The target was a SET domain-containing protein-lysine N-methyltransferase from Verrucomicrobiota.

Target sequence: MAKNKTKKNKWVFVKDSGIHGKGVFAKRNIPKEKRIMEYVGERISKKESQRRGTKQMEEAAKNRKVGAVYIFDLNKKWDIDGNVPENIARFANHSCNENCDAFNIDNRIFYYTSKKIKKGQEILIDYGYDLEHFLDHTCKCGSDNCVGFIVAKDDRPKLKKMRSRKKSKSLLKKSKKRQVA

Starting minibinder sequence: NEEEIKEEFRFNIRMIKHIGRKMPKEEFEKMLEEIEKALSKAKSDEEAVQGVQKVLREYMEKLYSSGLGKGARPR

Predicted complex (target, then binder):
């Protein structure tokens, strides 16, 4: 039994968001640019990170309620595996219209609000995956600026242009439009 | 409150050290000058903390605008 095992976060709490797993939500109104939580976990070598990342992806393919990967790139030597009970930040979901940013400050990862957040609103970050693997990361966040995939902001215009060309060809067959609707 | 202000001061020091390790010397010296200006304008400890934090966030944005994925996202 740990004396200091669970310090309640002043700003946020974890809530089950239905069949898609958990989310992180505001306990109270949070001002813009406030540091609200740290992404904590085990520091692991790049080799171990690759091994664990593969395993986590395999588990996510079997069980939709399990998050895909909880590993962040920390520095040249280490990654951080956030799949530990004390890391509530691992439950922060993606949105293309995010309200928080994650920063690596002195080899620790902190979440800051980028907008004012009202009590009860969900904490949302932009996962910003590389364009090369965009097909693996579909996005249904519903934001006006969403391009249907989780990619870095700088890459979204390029992907949007690619999707416009693909959508035009797909409209001739009309199968993708009905599937999306 | 006073303990929250002290905690924010301690974190500001951590941010200054972090930025100093990653930013060119010339840019870091500019940041320090801006911090000194923010401190000279502050009329309370709270204003001092907030003024310094504003400068630090501006320089953090410069660091991250030049490099995607520096601890900003899961793999």
């Amino acid at each position: 039994m740990a004396k200091n095992k669970t310090k309640k976060n002043k700003w946020v709490f974890v809530k089950d968001s239905g069949i898609h797993g958990k989310g992180v939500f505001a306990k109270r109104n949070i001002p813009k640019e406030k540091r609200i939580m740290e992404y904590v976990g085990e520091r692991i070598s790049k080799k171990e990170s690759q091994r664990r990342g593969t395993k986590q992806m395999e588990e996510a393919a079997k069980n939709r309620k399990v998050g895909a990967v909880y590993i962040f790139d920390l520095n040249k030597k280490w990654d951080i595996d956030g799949n530990v009970p004390e890391n509530i930040a691992r439950f922060a979901n993606h949105s293309c219209n995010e309200n928080c940013d994650a920063f690596n400050i002195d080899n620790r990862i902190f979440y800051y609000t980028s907008k004012k957040i009202k009590k009860g609103q969900e904490i949302l970050i932009d996962y910003g995956y590389d364009l090369e693997h965009f097909l693996d990361h579909t996005c249904k966040c519903g934001s006006d600026n969403c391009v249907g995939f989780i990619v870095a902001k700088d890459d979204r215009p390029k992907l949007k242009k690619m999707r416009s060309r693909k959508k035009s060809k797909s409209l001739l067959k009309k199968s993708k439009k009905r599937q999306v609707a | 409150n006073e303990e929250e202000i002290k905690e924010e001061f301690r974190f500001n020091i951590r941010m200054i050290k972090h930025i100093g390790r990653k930013m060119p010397k010339e840019e870091f010296e500019k940041m320090l000058e801006e911090i000194e200006k923010a401190l000279s304008k502050a009329k309370s400890d709270e204003e001092a903390v907030q003024g310094v934090q504003k400068v630090l966030r501006e320089y953090m944005e410069k660091l991250y605008s030049s490099g995607l994925g520096k601890g900003a996202r899961p793999r």

All structures and binding effects described here were computed, and none was measured.

## Round 1: R73I and P74L

The binder's C-terminal loop received R73I and P74L, and the predicted effect was negative relative to the starting design, the initial reference. R73 had formed a salt bridge with target D130, while P74 lay against target F72 and Y127. The variant could not be placed reliably, so its contacts offered no explanation.

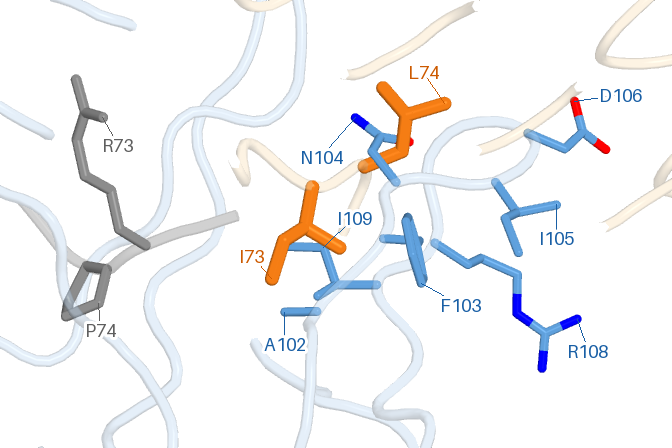
R73I and P74L overlaid on the earlier pose, with old side chains gray, new ones orange and target residues, including A102–D106, blue. In every panel, a dashed line is a polar contact in that particular model; the text goes by what most predictions agree on, which may be fewer bonds.

## Round 2: R57Y and E61L

R57Y and E61L, in helix 3, had a large positive predicted effect. Tyrosine gave up arginine's salt bridge with target E33 but lay against E33, F103 and Y112 and hydrogen-bonded to D101. L61 reached target F103, where glutamate had made no lasting contact. Covering this aromatic patch probably outweighed the loss of a hydrogen bond from binder Y64 to target N104. The pair became part of the reference.

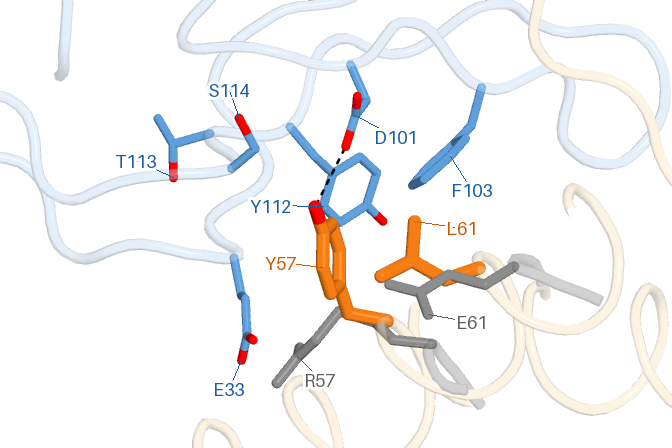
R57Y and E61L with target E33, D101, F103 and Y112.

## Round 3: E8F

For E8F, in helix 1, the predicted effect was strongly negative. Glutamate had paired with target R35, whereas phenylalanine found no stable partner. Binder E4 also lost its salt bridge with target K10, suggesting that this end of the helix relied on charge pairing.

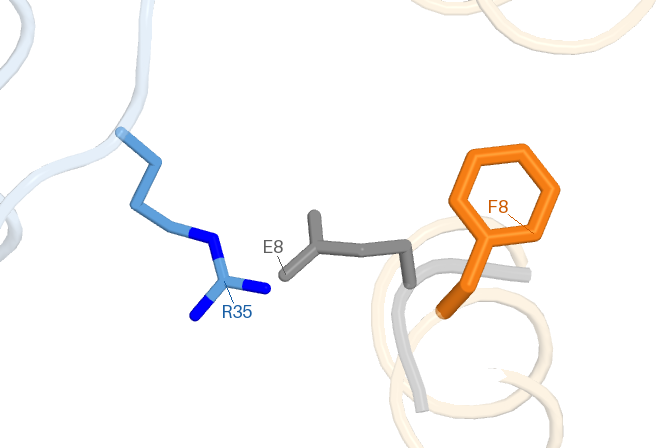
E8F with target R35.

## Round 4: R14K and R21T

Together, R14K and R21T left the prediction essentially unchanged. Both helix 1 arginines lost their salt bridges with target D106, K14 remained near the similarly charged target R108, and the binder shifted. Those bridges therefore seemed dispensable.

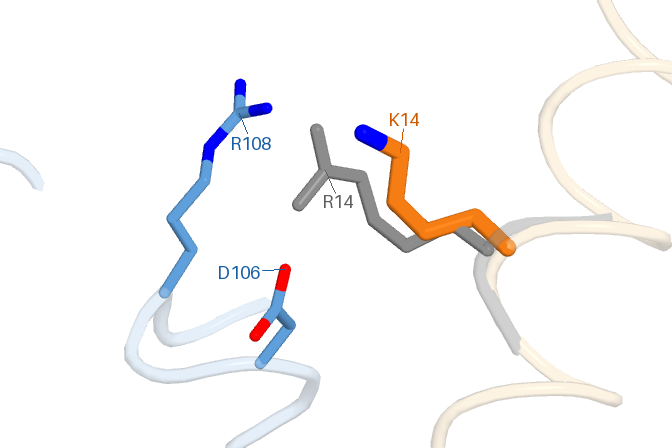
R14K with target D106 and R108.

## Round 5: R73I and P74L

Repeated on the newer reference, R73I and P74L had a neutral predicted effect. The salt bridge to target D130 disappeared, but I73 and L74 made backbone hydrogen bonds with target D73 and G128, respectively. Leucine kept proline's contacts with target F72, Y127 and Y129. The contrast with round 1 showed that an outcome can depend on the rest of the binder.

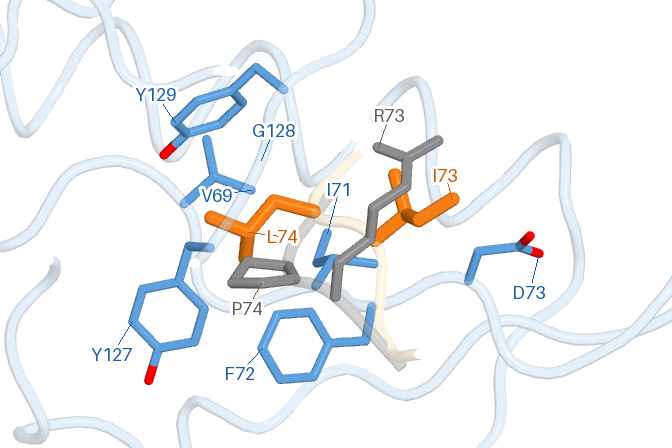
R73I and P74L with target F72, D73 and Y127–Y129.

## Round 6: E8H and R14L

The predicted effect of E8H with R14L was negative. H8 only grazed target R35, and L14 rested against target D106 without pairing with its charge. Binder Y57 also lost its hydrogen bond to target D101. Given rounds 3 and 4, removing the acid at position 8 was the likelier cause, though neither mutation was tested alone.

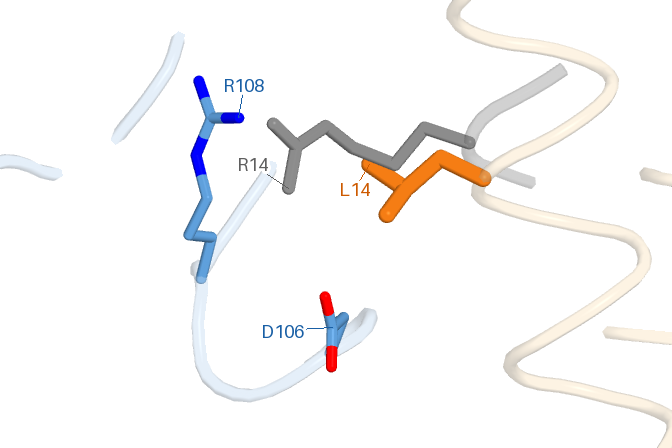
R14L with target D106 and R108.

## Round 7: K70Q

K70Q, in the loop, made little difference to the prediction. Lysine had only brushed target N104, and glutamine held no persistent contact, so there was apparently little to lose.

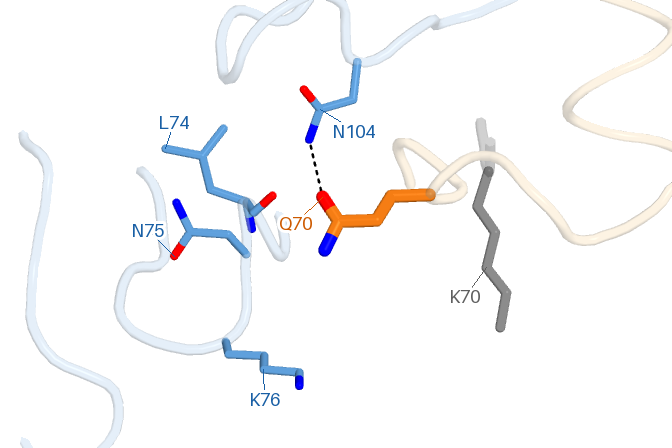
K70Q with target L74–K76 and N104.

## Round 8: R73Y and R75A

Combining R73Y and R75A produced a negative predicted effect. The terminal R75 had hydrogen-bonded to target S49 and I71 and formed a salt bridge with D79. Alanine kept none of these, Y73 lost the bridge to target D130, and the binder moved. Since round 5 had tolerated losing R73, the loss of R75 plausibly mattered more, although tyrosine may also have fitted poorly.

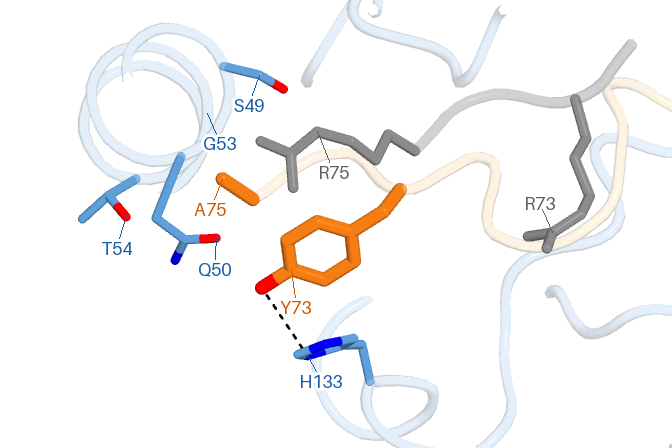
R73Y and R75A, with the old binder overlaid on the new pose, beside target S49, Q50, T54 and H133.

## Round 9: H18N and R21H

With H18N and R21H in helix 1, the predicted effect was negative. H18 had hydrogen-bonded to the backbone of target N104 and D106 and leaned on I105, whereas the smaller asparagine merely touched D106. H21 made no lasting contact, and the binder changed position. R21 had been replaceable in round 4, which pointed toward H18 as the costlier loss.

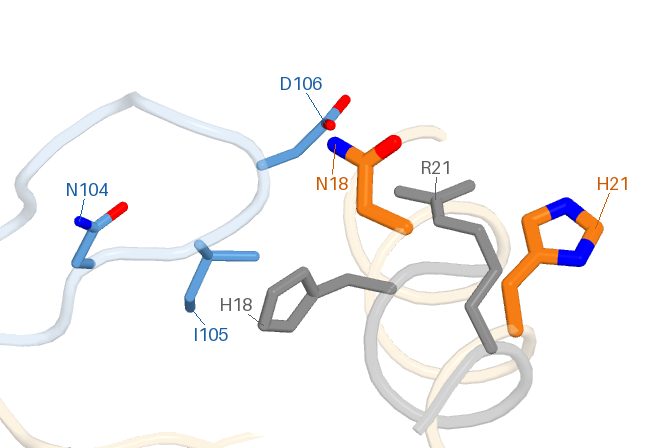
H18N and R21H with target N104–D106.

## Round 10: S65R and A72P

S65R in helix 3 and A72P in the loop gave a positive predicted effect. Neither residue at position 65 engaged the target steadily. Proline kept alanine's contact with target F72 but, lacking an amide hydrogen, dropped the backbone bond to A102. Meanwhile, binder Y64 regained its hydrogen bond to target N104. Proline may have stiffened the loop, but the contacts did not clearly explain the gain. Both mutations entered the reference.

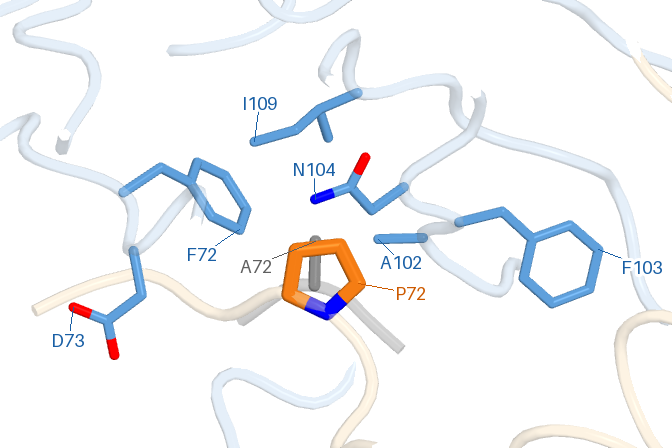
A72P with target F72, A102–N104 and I109.

## Round 11: R14E and Y57T

The predicted effect of R14E and Y57T was neutral. E14 brought a negative charge near target D106 in place of a salt bridge. T57 lost the hydrogen bond to target D101 but still contacted E33, F103 and Y112, suggesting that covering this patch mattered more than that bond.

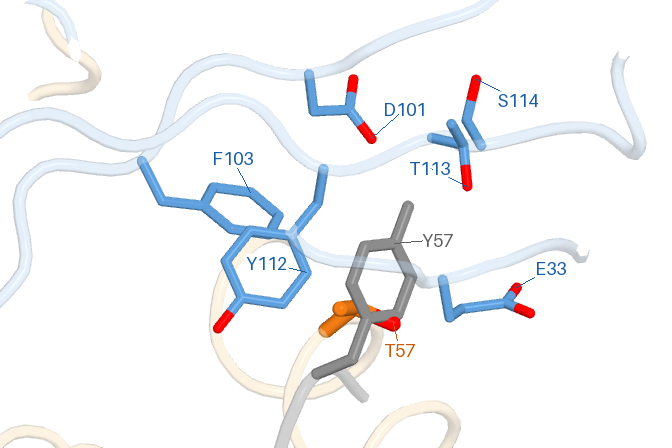
Y57T with target E33, D101, F103 and Y112.

## Round 12: E58Q and Y64R

No clear predicted change followed E58Q and Y64R in helix 3. Q58 replaced a like-charge approach to target E33 with a hydrogen bond. R64 stayed against target F103, traded tyrosine's backbone partner N104 for A102, and formed a salt bridge with D101. These new polar contacts may have offset the one lost.

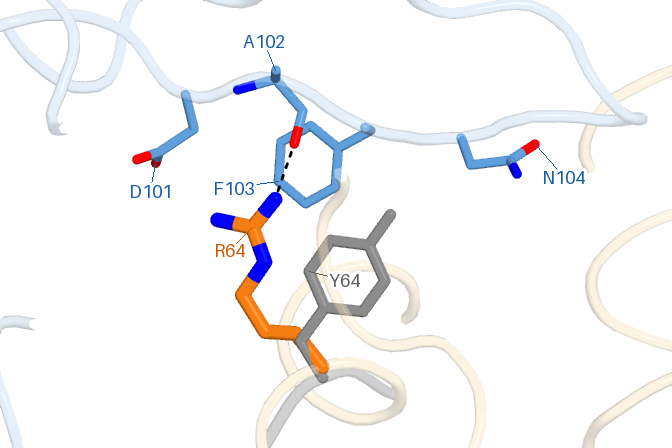
Y64R with target D101–N104.

## Round 13: K70F

K70F had a negative predicted effect. In this reference, lysine formed a salt bridge with target D130, while phenylalanine only skimmed target L74 and N104. The loop had seemingly exchanged a charge pair for a poorly buried ring.

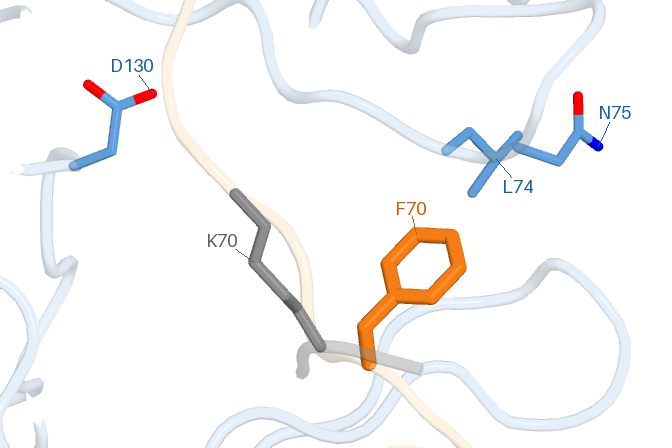
K70F with target L74, N75 and D130.

## Round 14: Y64F

The effect predicted for Y64F was negative. The ring still lay against target F103, but without the hydroxyl it could not hydrogen-bond to the backbone of N104. Together with round 12, this suggested that position 64 benefited from both bulk and a hydrogen-bond donor.

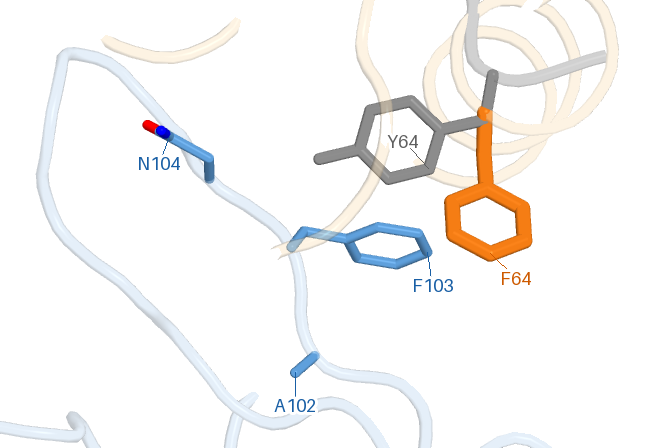
Y64F with target A102–N104.

## Round 15: E8D and R73N

E8D and R73N were neutral in their predicted effect. Aspartate preserved the salt bridge with target R35 and also reached K34, consistent with charge mattering more than length at position 8. N73 exchanged the bridge to target D130 for a backbone hydrogen bond with target D73, as isoleucine had.

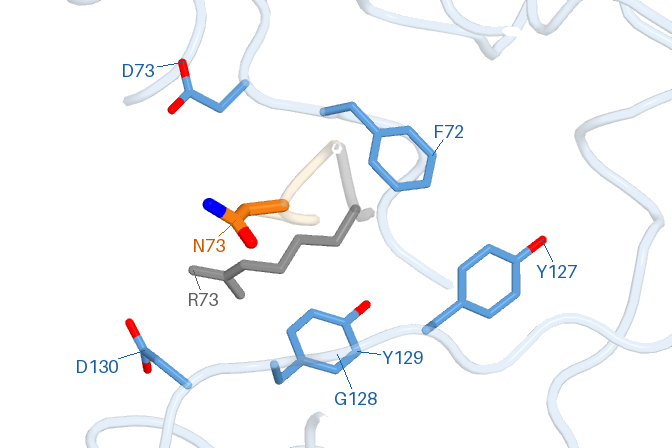
R73N with target F72, D73 and Y127–D130.

## Round 16: P74K

For P74K, the predicted effect was positive. In this reference, proline contacted target Y127. Lysine lay among target Y39, F72, Y127 and Y129 and hydrogen-bonded to the backbone of V69 and Y127, while binder R73 gained contacts with target D73 and G128. Aromatic rings suit a long side chain with a positive tip, which might explain why leucine had brought no similar gain in round 5. K74 joined the reference.

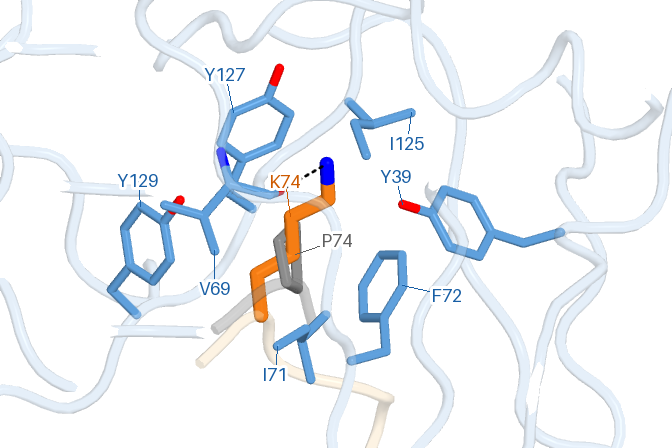
P74K with target Y39, V69, F72, Y127 and Y129.

## Round 17: H18T and K70F

A large negative effect was predicted for H18T with K70F. Threonine still touched target I105 but lost histidine's hydrogen bonds to N104 and D106. F70 made a backbone hydrogen bond with target N104, where lysine had no steady partner. The damage at position 18 echoed round 9, though K70F could have contributed.

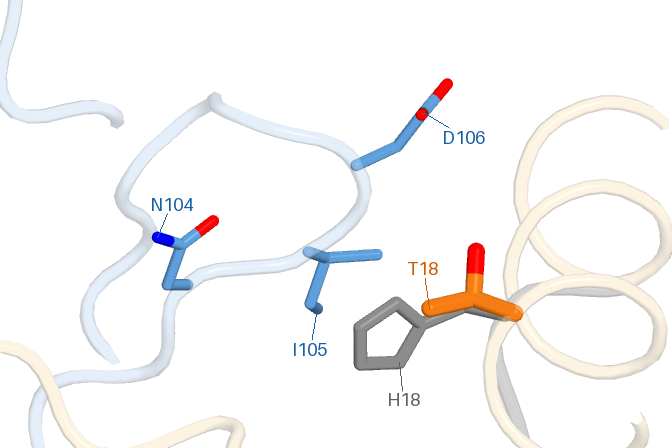
H18T with target N104–D106.

## Round 18: K70F

On its own, K70F had a negative predicted effect. Phenylalanine settled against target D73 while binder R75 lost its contact there, hinting at competition. K70 had no salt bridge here, so losing one could not be the general explanation. The milder penalty than in round 17 suggested that H18T had added harm of its own.

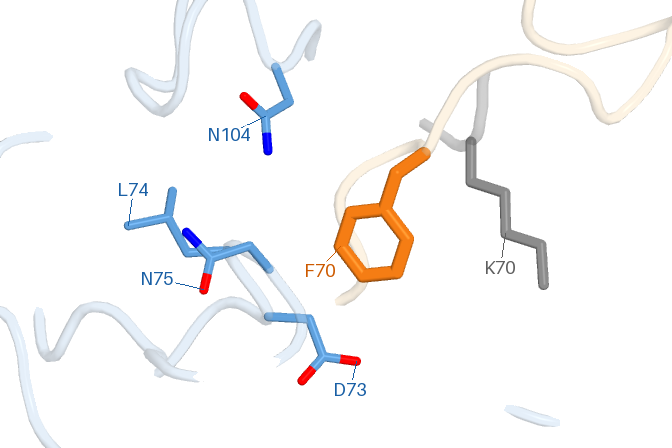
K70F with target D73–N75 and N104.

## What the predictions favor

The best design was the reference from round 16, carrying R57Y, E61L, S65R, A72P and P74K. Its interface was modelled with confidence, and its predicted binding was far better than that of the starting design.

Final sequence: NEEEIKEEFRFNIRMIKHIGRKMPKEEFEKMLEEIEKALSKAKSDEEAVQGVQKVLYEYMLKLYRSGLGKGPRKR

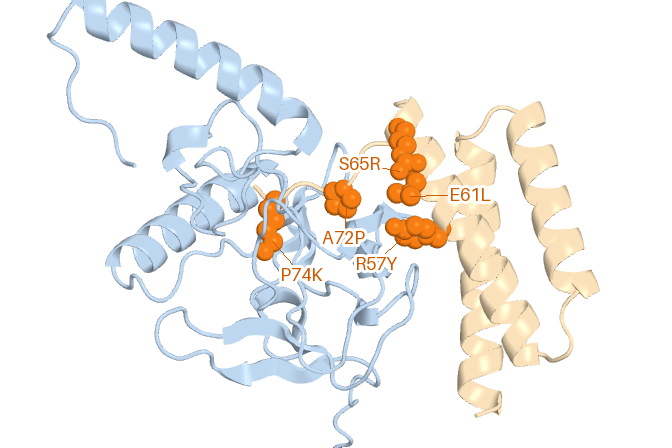
The final complex, with the target pale blue, the binder pale orange and side chains that differ from the start as orange spheres.

In helix 1, the predictions favored an acid at position 8, facing target R35, and histidine at 18, bonding to the backbone of target N104 and D106. Binder F11 and M15 covered target I105 but were never varied, while the salt bridges from positions 14 and 21 appeared optional.

In helix 3, they favored uncharged side chains at 57 and 61 over the patch around target F103 and Y112, and a bulky hydrogen-bond donor at 64. R65 and P72 were favored as a pair. In the loop, the preference was for lysine at 74 among the target's aromatic rings and probably arginine at 75 beside target D79, while position 73 was more tolerant.

The predictions argued against removing the acid at 8, shrinking H18, stripping the hydroxyl from Y64 or placing phenylalanine at 70.